# Designing a minibinder against a DUF1828 domain

The surface covered by this binder combines strands bearing aromatic side chains, neighbouring loops and a short helical stretch. It belongs to a DUF1828 domain-containing protein from unclassified Spirulinaceae, and the binder is a helical miniprotein of 70 residues.

Target sequence: MKRAELEALGRSLRRINPSLLRKPADVSTRIWYQGGEPYFDVFVDLKAGEIDWFQVTLRGRFLCWRRDGTGWQTGTTNELQTEVQVLYPASKTVTLDDTLDGQFVHCVQSLLATRADDPLLGRLAAFCTQAYLQVS

Starting binder: MTREEALDEFARLAAEAVGVPGVSPLTRHFLMKVLMFQFGPDFHRRATRADLREFAEELAPDLREWLREQ

Predicted complex (target, then binder):
């Protein structure tokens, strides 16, 4: 993916107004950024200020991380085929890669890094560097 | 009704509530996520047609704001 496209994708991310998250209160703080094209989303769950889970979906691919010991996963989502976006890991709506997709991890890290102006997105970019070092 | 039919119905009701003729693919995706947050991933089984209408009307101010930011 070209640098200009990565920068355009990063610029398109907007934090969604929390009032639109109509779920009952839960113990996790959930944050949603929607990108400027369908099926491009970033979700983050925080517990006590620490990342508990996050997920990036882009063009049928996903990257996620969980604190529960699962760690890093990449895969293919069914969102483009009318399936439900998975807000919970291990859903049957995704197909996991056998090994972590380093090219996609780098793509996500790079696009998030264009948004260091947003403290959380910048933090996620730095966090993704850990996954990239593991695949290299 | 199918998940796609429920989303199409909700999108139609949401567009009606804010006074626009239809929604873009980006807006349709936004509405799908909002439905999932409200009713869960199986919203087509959890929400009646009346539930969808009621929620579309309740969502209207938030949808207007989202559309203005587009």
């Amino acid at each position: 993916m070209k640098r200009a496209e990565l920068e355009a994708l990063g610029r398109s991310l907007r934090r969604i107004n929390p009032s639109l998250l109509r779920k009952p209160a839960d113990v996790s703080t959930r944050i949603w950024y929607q990108g400027g094209e369908p099926y491009f989303d970033v979700f983050v769950d925080l517990k006590a200020g620490e990342i508990d889970w996050f997920q990036v979906t882009l063009r049928g691919r996903f990257l996620c991380w969980r604190r529960d010991g699962t760690g890093w996963q990449t895969g293919t989502t069914n969102e483009l085929q009318t399936e439900v976006q998975v807000l919970y890991p291990a859903s049957k709506t995704v197909t996991l890669d056998d090994t972590l997709d380093g090219q996609f991890v780098h793509c996500v890290q790079s696009l998030l890094a264009t948004r260091a102006d947003d403290p959380l997105l910048g933090r996620l970019a730095a966090f993704c560097t850990q996954a990239y070092l593991q695949v290299s | 009704m199918t998940r796609e039919e429920a989303l199409d119905e909700f999108a139609r009701l949401a567009a009606e509530a804010v006074g626009v003729p239809g929604v873009s693919p980006l807006t349709r995706h936004f509405l799908m996520k909002v439905l999932m947050f409200q009713f869960g991933p199986d919203f087509h089984r959890r929400a009646t047609r009346a539930d969808l209408r009621e929620f579309a009307e309740e969502l209207a101010p938030d949808l207007r704001e989202w559309l203005r930011e587009q």

All structures and effects described here come from computer modelling, not measurement. Each mutant is built from and compared with the reference, the best design so far. Residues belong to the binder unless marked as the target's.

## Phe30→His

What happens when histidine replaces this phenylalanine in helix 2?

Prediction: The modelled interaction gets weaker. Phe30 lies against the target's Leu20, Trp32 and Gln34, whereas the mutant cannot be placed reliably. A smaller, more polar ring probably suits this largely hydrophobic patch poorly.

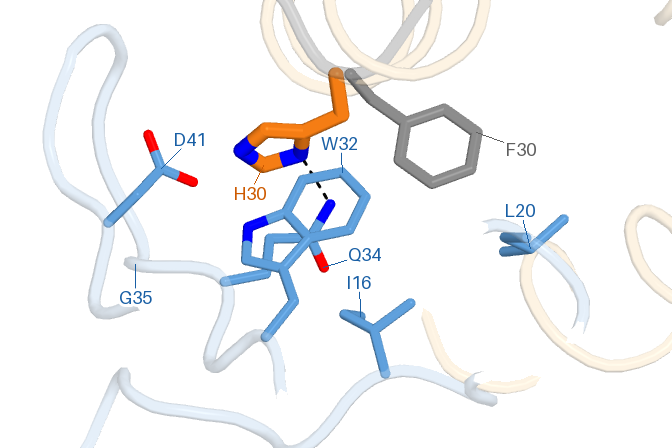
Phe30→His near the target's Leu20, Trp32 and Gln34, with the old side chain gray, the new one orange and target residues blue. Here and below, any dashes link polar atoms that lie close in one sampled model; the text goes by what most predictions agree on, which may be fewer bonds.

## Phe30→Trp and Glu69→Ser

How does tryptophan here fare alongside serine in helix 3?

Prediction: Binding is essentially unchanged. Trp30 keeps the phenylalanine's partners, consistent with a preference for a large hydrophobic ring. Ser69 hydrogen-bonds to the target's Arg14, replacing glutamate's salt bridge and backbone hydrogen bond. The separate effects are unknown.

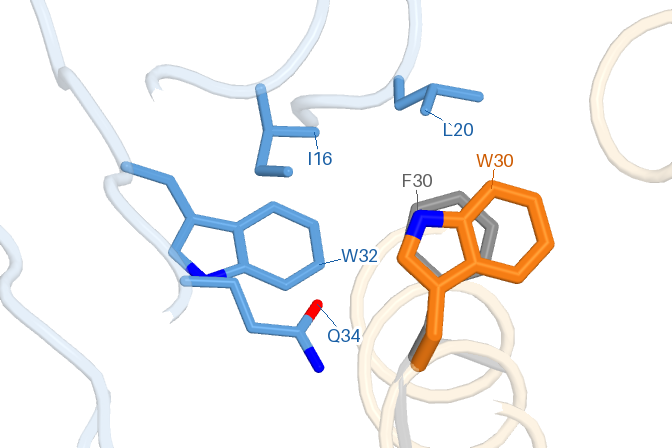
Phe30→Trp beside the target's Ile16, Leu20, Trp32 and Gln34.

## Met36→Phe and Phe55→Gln

What follows from adding a ring to helix 2 and removing one from helix 3?

Prediction: The pair is predicted to impair binding. In the reference, Met36 touches the target's Gln85 and Leu87, and Phe55 rests against the target's Arg22. The mutant has no dependable pose, and either substitution could be responsible.

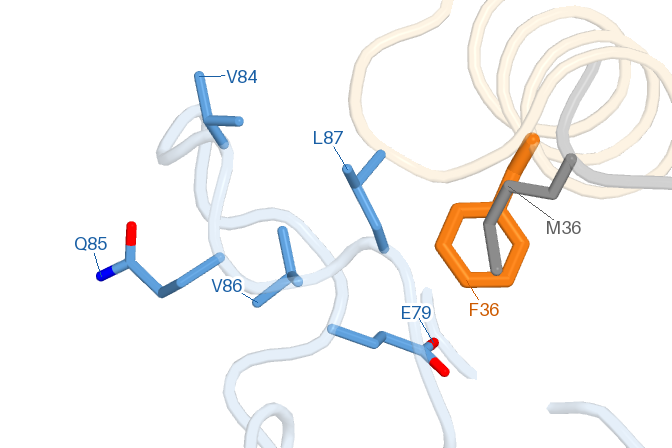
Met36→Phe near the target's Gln85, Val86 and Leu87.

## Asp62→His

What does histidine do in place of this helix 3 aspartate?

Prediction: The modelled interaction holds steady. His62 keeps contact with the target's Leu20 but gives up the salt bridge to the target's Arg22, suggesting that this charge pair is dispensable.

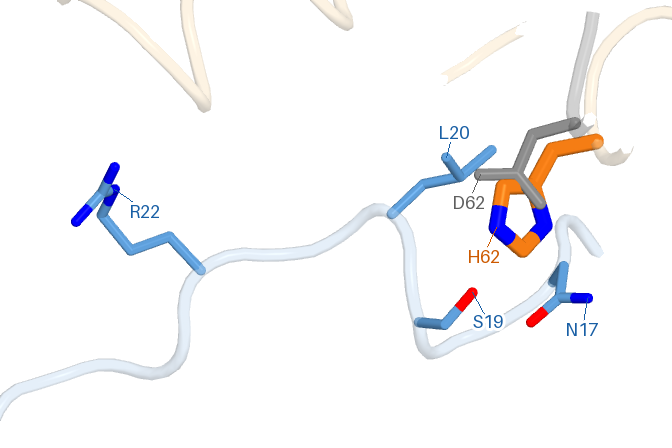
Asp62→His with the target's Leu20 and Arg22.

## Arg3→Leu

Does swapping arginine for leucine in helix 1 matter?

Prediction: No clear change is expected. Arg3 hydrogen-bonds to the backbone of the target's Glu83, while Leu3 finds no lasting partner. That bond appears to contribute little.

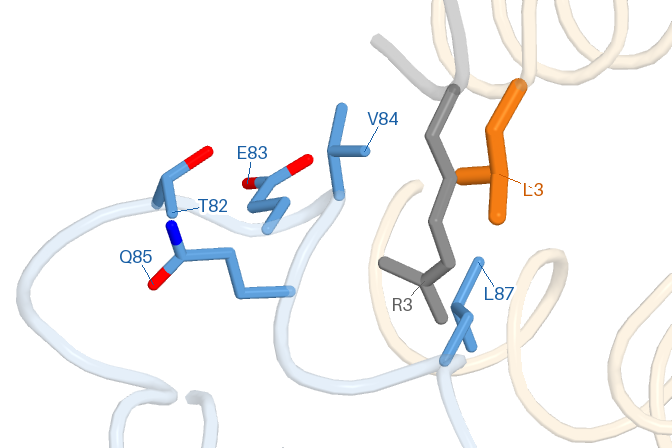
Arg3→Leu near the target's Glu83 and Val84.

## Phe37→Gln

How does an amide compare with this helix 2 ring?

Prediction: Binding stays about level. Phe37 meets the target's Leu21, Trp32, Phe43 and Leu87, and glutamine retains only Leu21. A new hydrogen bond from Asp62 to the target's Asn17 may compensate, but the contacts do not fully explain the tolerance.

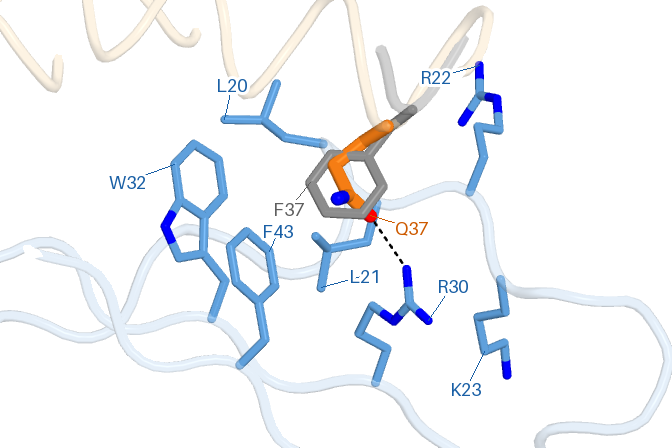
Phe37→Gln among the target's Leu21, Trp32 and Phe43.

## Phe37→Trp

What about a larger ring at the same position?

Prediction: There is neither a clear gain nor a loss. Trp37 keeps the target's Leu21, Trp32 and Phe43, and reaches its Arg30 instead of Leu87. Meanwhile, Phe30 parts from the target's Leu20 and Met36 from the target's Leu87, so the added bulk seems merely to redistribute contacts.

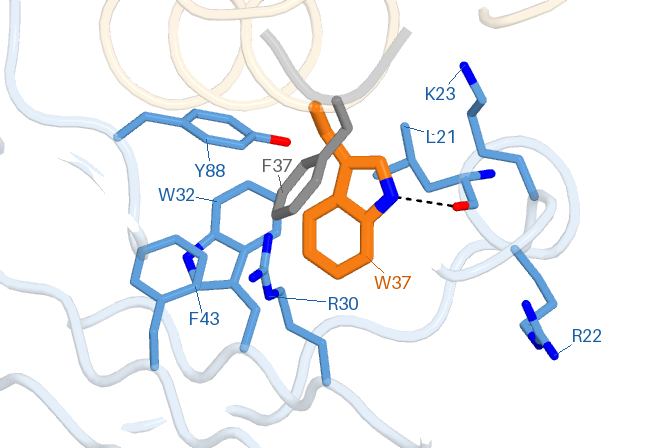
Phe37→Trp among the target's Leu21, Arg30, Trp32 and Phe43.

## Lys33→Gln

What is the effect of removing this charge from helix 2?

Prediction: Modelled binding hardly moves. Lys33 lies along the target's Trp32 and Phe43 and forms a salt bridge with its Glu79; glutamine keeps only Trp32. Elsewhere, Leu59 meets the target's Leu20 and Asp62 hydrogen-bonds to the target's Asn17. The positive charge looks optional.

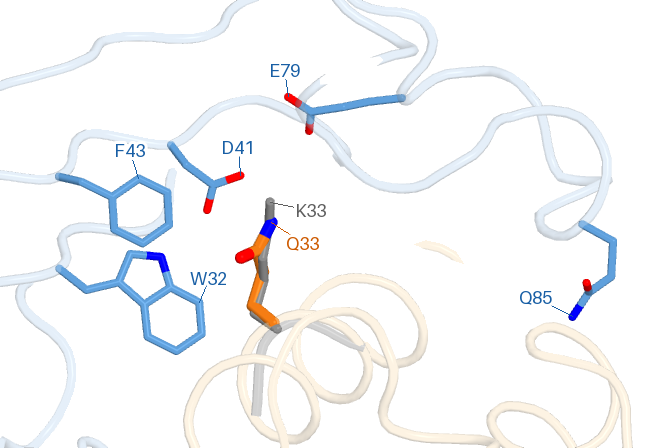
Lys33→Gln with the target's Trp32, Phe43 and Glu79.

## Met36→Leu

How does a branched side chain compare with this helix 2 methionine?

Prediction: The two come out much alike. Leu36 loses the target's Gln85 but still touches its Leu87, and that hydrophobic contact may be sufficient.

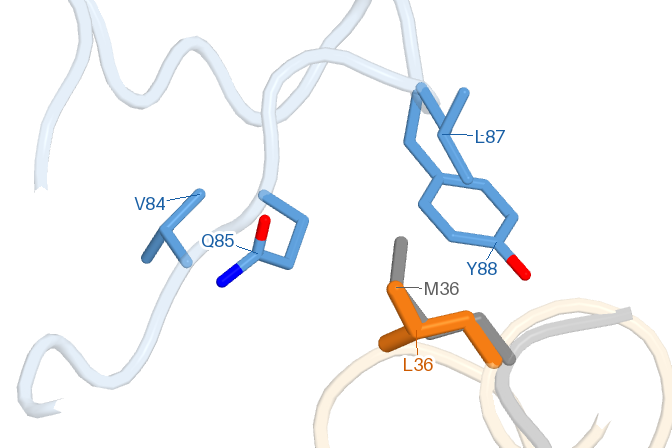
Met36→Leu beside the target's Gln85 and Leu87.

## Met32→Ile

What does isoleucine do one turn earlier in helix 2?

Prediction: The effect on binding is negligible. Met32 only grazes the target's Glu83, and Ile32 its Thr82, so little packing seems at stake. Lys33 gains contact with the target's Val86, and Asp62 a hydrogen bond to the target's Asn17.

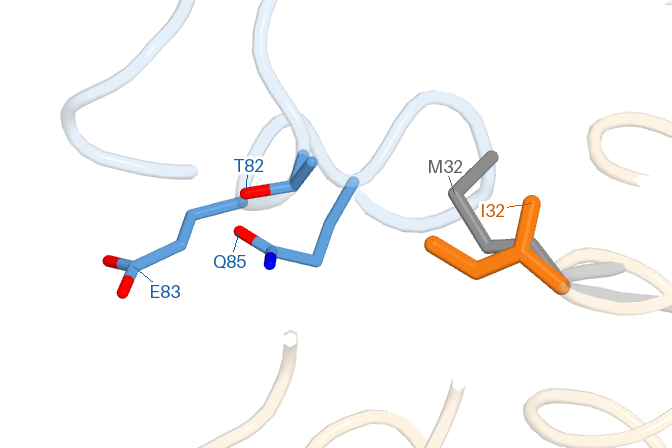
Met32→Ile near the target's Thr82 and Glu83.

## Gln38→Leu

What if this helix 2 glutamine becomes hydrophobic?

Prediction: The result is a predicted loss. Gln38 only brushes the target's Arg22, yet with leucine the binder's placement becomes uncertain. A polar group may suit the arginine's surroundings better, though so faint a contact explains little.

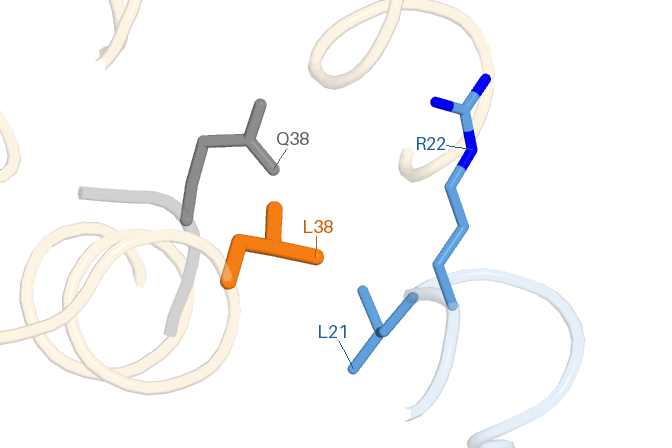
Gln38→Leu near the target's Leu21 and Arg22.

## Leu26→Gln

And what if a leucine early in helix 2 becomes polar?

Prediction: This substitution is predicted to impair binding. Leu26 nestles against the target's loop at Gly36, Glu37 and Pro38, while the mutant yields no trustworthy arrangement. Glycine and proline offer flat surfaces that a nonpolar side chain probably covers better.

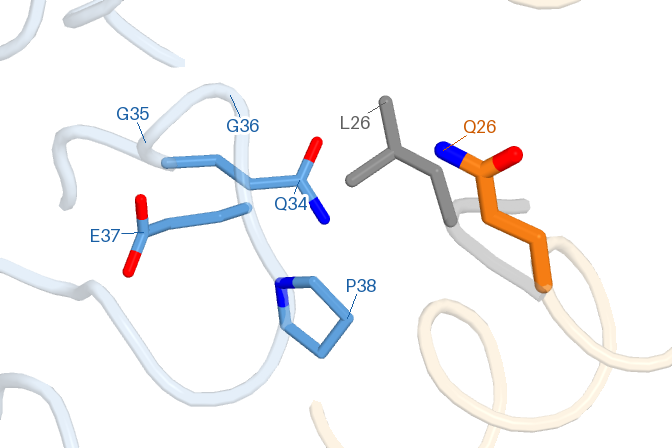
Leu26→Gln beside the target's Gly36, Glu37 and Pro38.

## Asp62→Tyr

How does tyrosine fare at position 62 of helix 3?

Prediction: The modelled interaction gets stronger. Tyr62 gives up the salt bridge to the target's Arg22 and spreads over its Asn17, Ser19 and Leu20. Glu65 gains a hydrogen bond to the target's Asn17, and Trp66 now lies against the target's Ile16 and Gln34. Since histidine made no difference, tyrosine's broader coverage is a likelier cause than charge removal. This mutant becomes the reference.

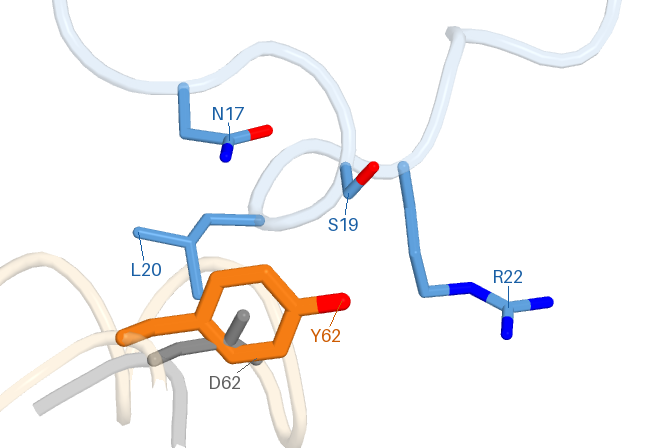
Asp62→Tyr with the target's Asn17, Ser19, Leu20 and Arg22.

## Glu69→Tyr

What does tyrosine do at the end of helix 3?

Prediction: Modelled binding weakens. Tyr69 still touches the target's Arg14, but the backbone hydrogen bond disappears, and Glu58 gains a salt bridge to the target's Arg22. Serine kept a hydrogen bond to that Arg14 in the earlier neutral pair, so bonding may matter more here than charge.

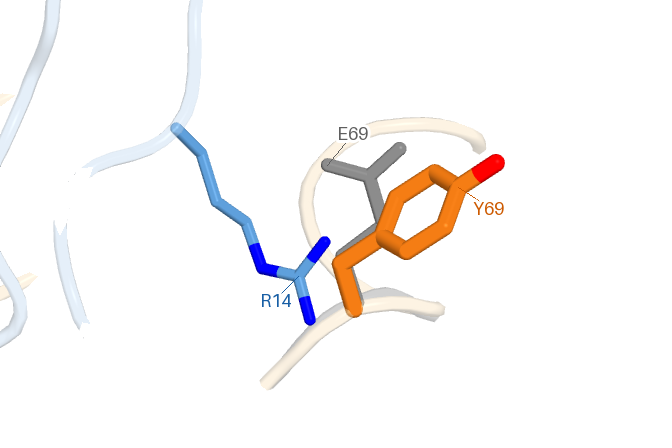
Glu69→Tyr beside the target's Arg14.

## Trp66→Tyr

What comes of exchanging one aromatic residue for another in helix 3?

Prediction: There is a large predicted gain. Like tryptophan, Tyr66 touches the target's Ile16 and Gln34, but it also reaches its Arg14 and hydrogen-bonds to Gln34. Leu26 takes over from Phe30 in contacting the target's Gln34. The slimmer, hydroxyl-tipped ring plausibly fits this partly polar site better. The reference now carries Tyr62 and Tyr66.

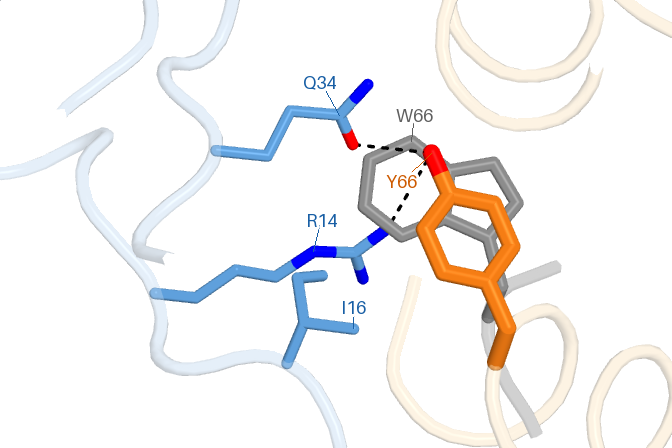
Trp66→Tyr with the target's Arg14, Ile16 and Gln34.

## Phe37→Leu

How does an aliphatic residue fare at position 37 of helix 2?

Prediction: Binding remains much the same. Leu37 keeps the target's Leu21 and Trp32 but loses its Phe43. All the variants tried here touch the target's Leu21, which may be enough.

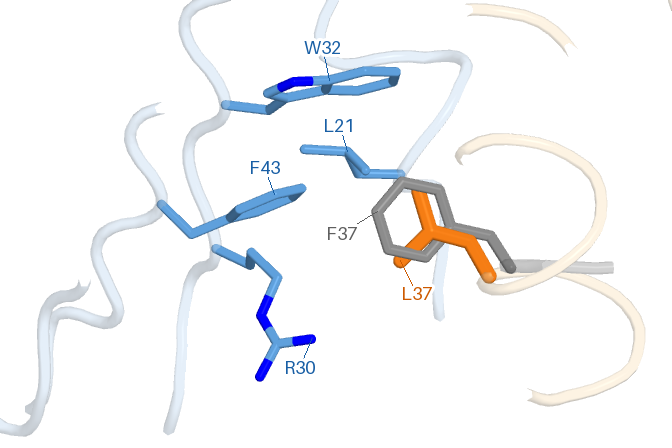
Phe37→Leu among the target's Leu21, Trp32 and Phe43.

## Met32→His

What does histidine do at position 32 of helix 2?

Prediction: A loss in binding is expected. Met32 now skims the target's Tyr39, whereas His32 has no consistent target contact, although His29 gains packing against the target's Asp41. Isoleucine was tolerated earlier, hinting at a nonpolar preference, but the contacts leave the cause unclear.

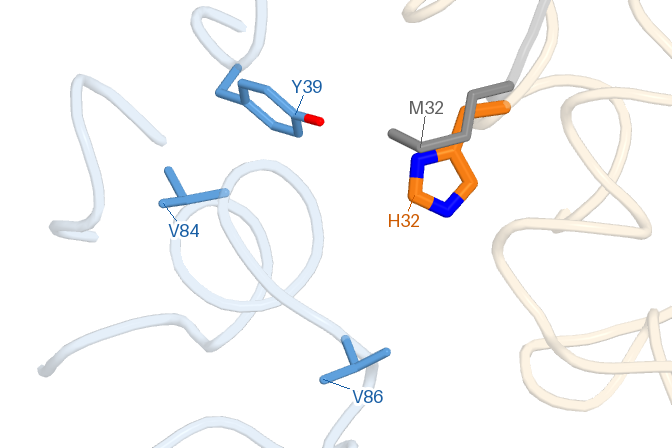
Met32→His near the target's Tyr39, Val84 and Val86.

## His29→Ser and Lys33→Val

What happens when neighbouring turns of helix 2 both get smaller side chains?

Prediction: Together they are predicted to improve binding. Ser29 keeps histidine's contacts with the target's Pro38 and Tyr39, including the hydrogen bond to Tyr39's backbone, but drops the bond to the target's Asp41. Val33 stays against the target's Trp32 and Phe43, without the salt bridge to its Glu79.

The binder shifts: Met32 settles against the target's Tyr39, Phe37 reaches the target's Arg30, and Phe30 leaves the target's Ile16. Shorter side chains may let the helix seat better, though neither substitution can be credited alone. Both join the reference.

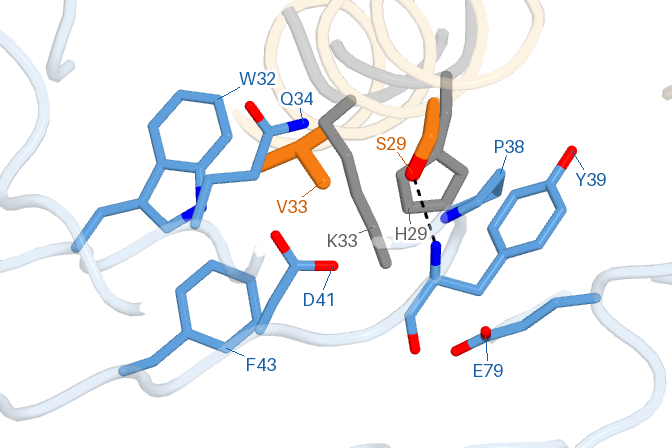
His29→Ser and Lys33→Val with the target's Trp32, Pro38, Tyr39, Asp41, Phe43 and Glu79.

## Leu59→Met

Does a more flexible side chain at this helix 3 position matter?

Prediction: The modelled interaction is about as strong as before. Leu59 scarcely reaches the target's Leu20 and Met59 makes no persistent contact, suggesting a marginal role. The reference keeps leucine.

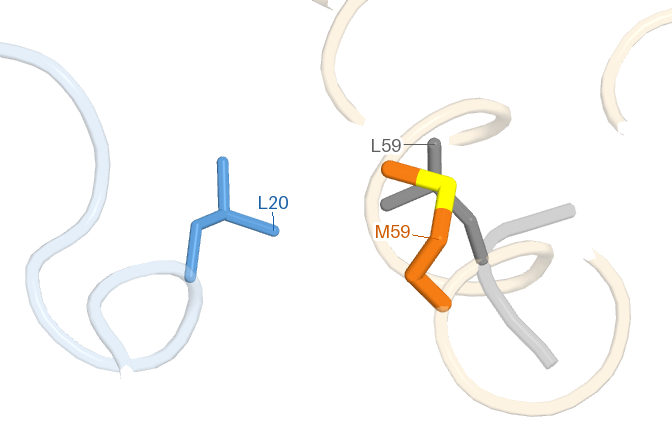
Leu59→Met near the target's Leu20.

## The final design

The best design carries His29→Ser, Lys33→Val, Asp62→Tyr and Trp66→Tyr. It is predicted to bind far better than the starting binder, and its interface is modelled with confidence.

Final binder: MTREEALDEFARLAAEAVGVPGVSPLTRSFLMVVLMFQFGPDFHRRATRADLREFAEELAPYLREYLREQ

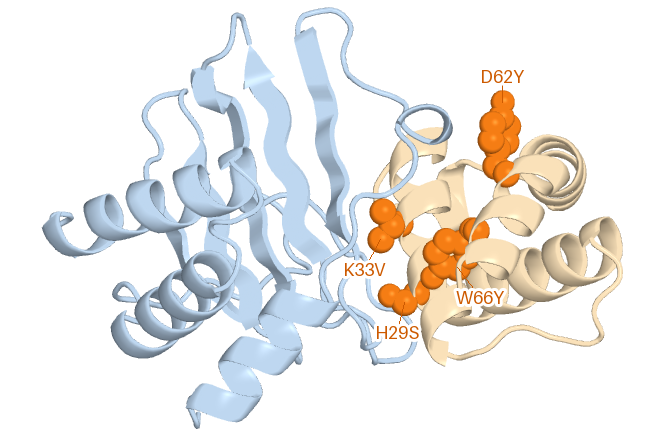
The final complex, with the target pale blue, the binder pale orange and side chains that differ from the start shown as orange spheres.

## What this target wants

Along helix 2, the predictions favor nonpolar cover: leucine at 26 against the target's Gly36 loop, a large hydrophobic ring at 30 over the target's Leu20 and Trp32, and Val34 beside that tryptophan. Small Ser29 and Val33 are favored as a pair, bonding to the backbone of the target's Tyr39 and covering its Trp32 and Phe43, respectively. At the edges, Arg28 and Gln38 hydrogen-bond to the target's Tyr39 and Arg22. Position 37 accepts varied side chains.

Along helix 3, they favor tyrosine at 62 over the target's Leu20 and especially at 66, where it combines packing with a hydrogen bond to the target's Gln34. Position 69 appears best served by a residue that preserves hydrogen bonding to the target's Arg14.

The predictions argue against glutamine at 26, histidine at 30 or 32, leucine at 38, tyrosine at 69, and Phe36 combined with Gln55. The starting salt bridges from positions 33 and 62 appear expendable, with close packing and well-placed hydrogen bonds counting for more.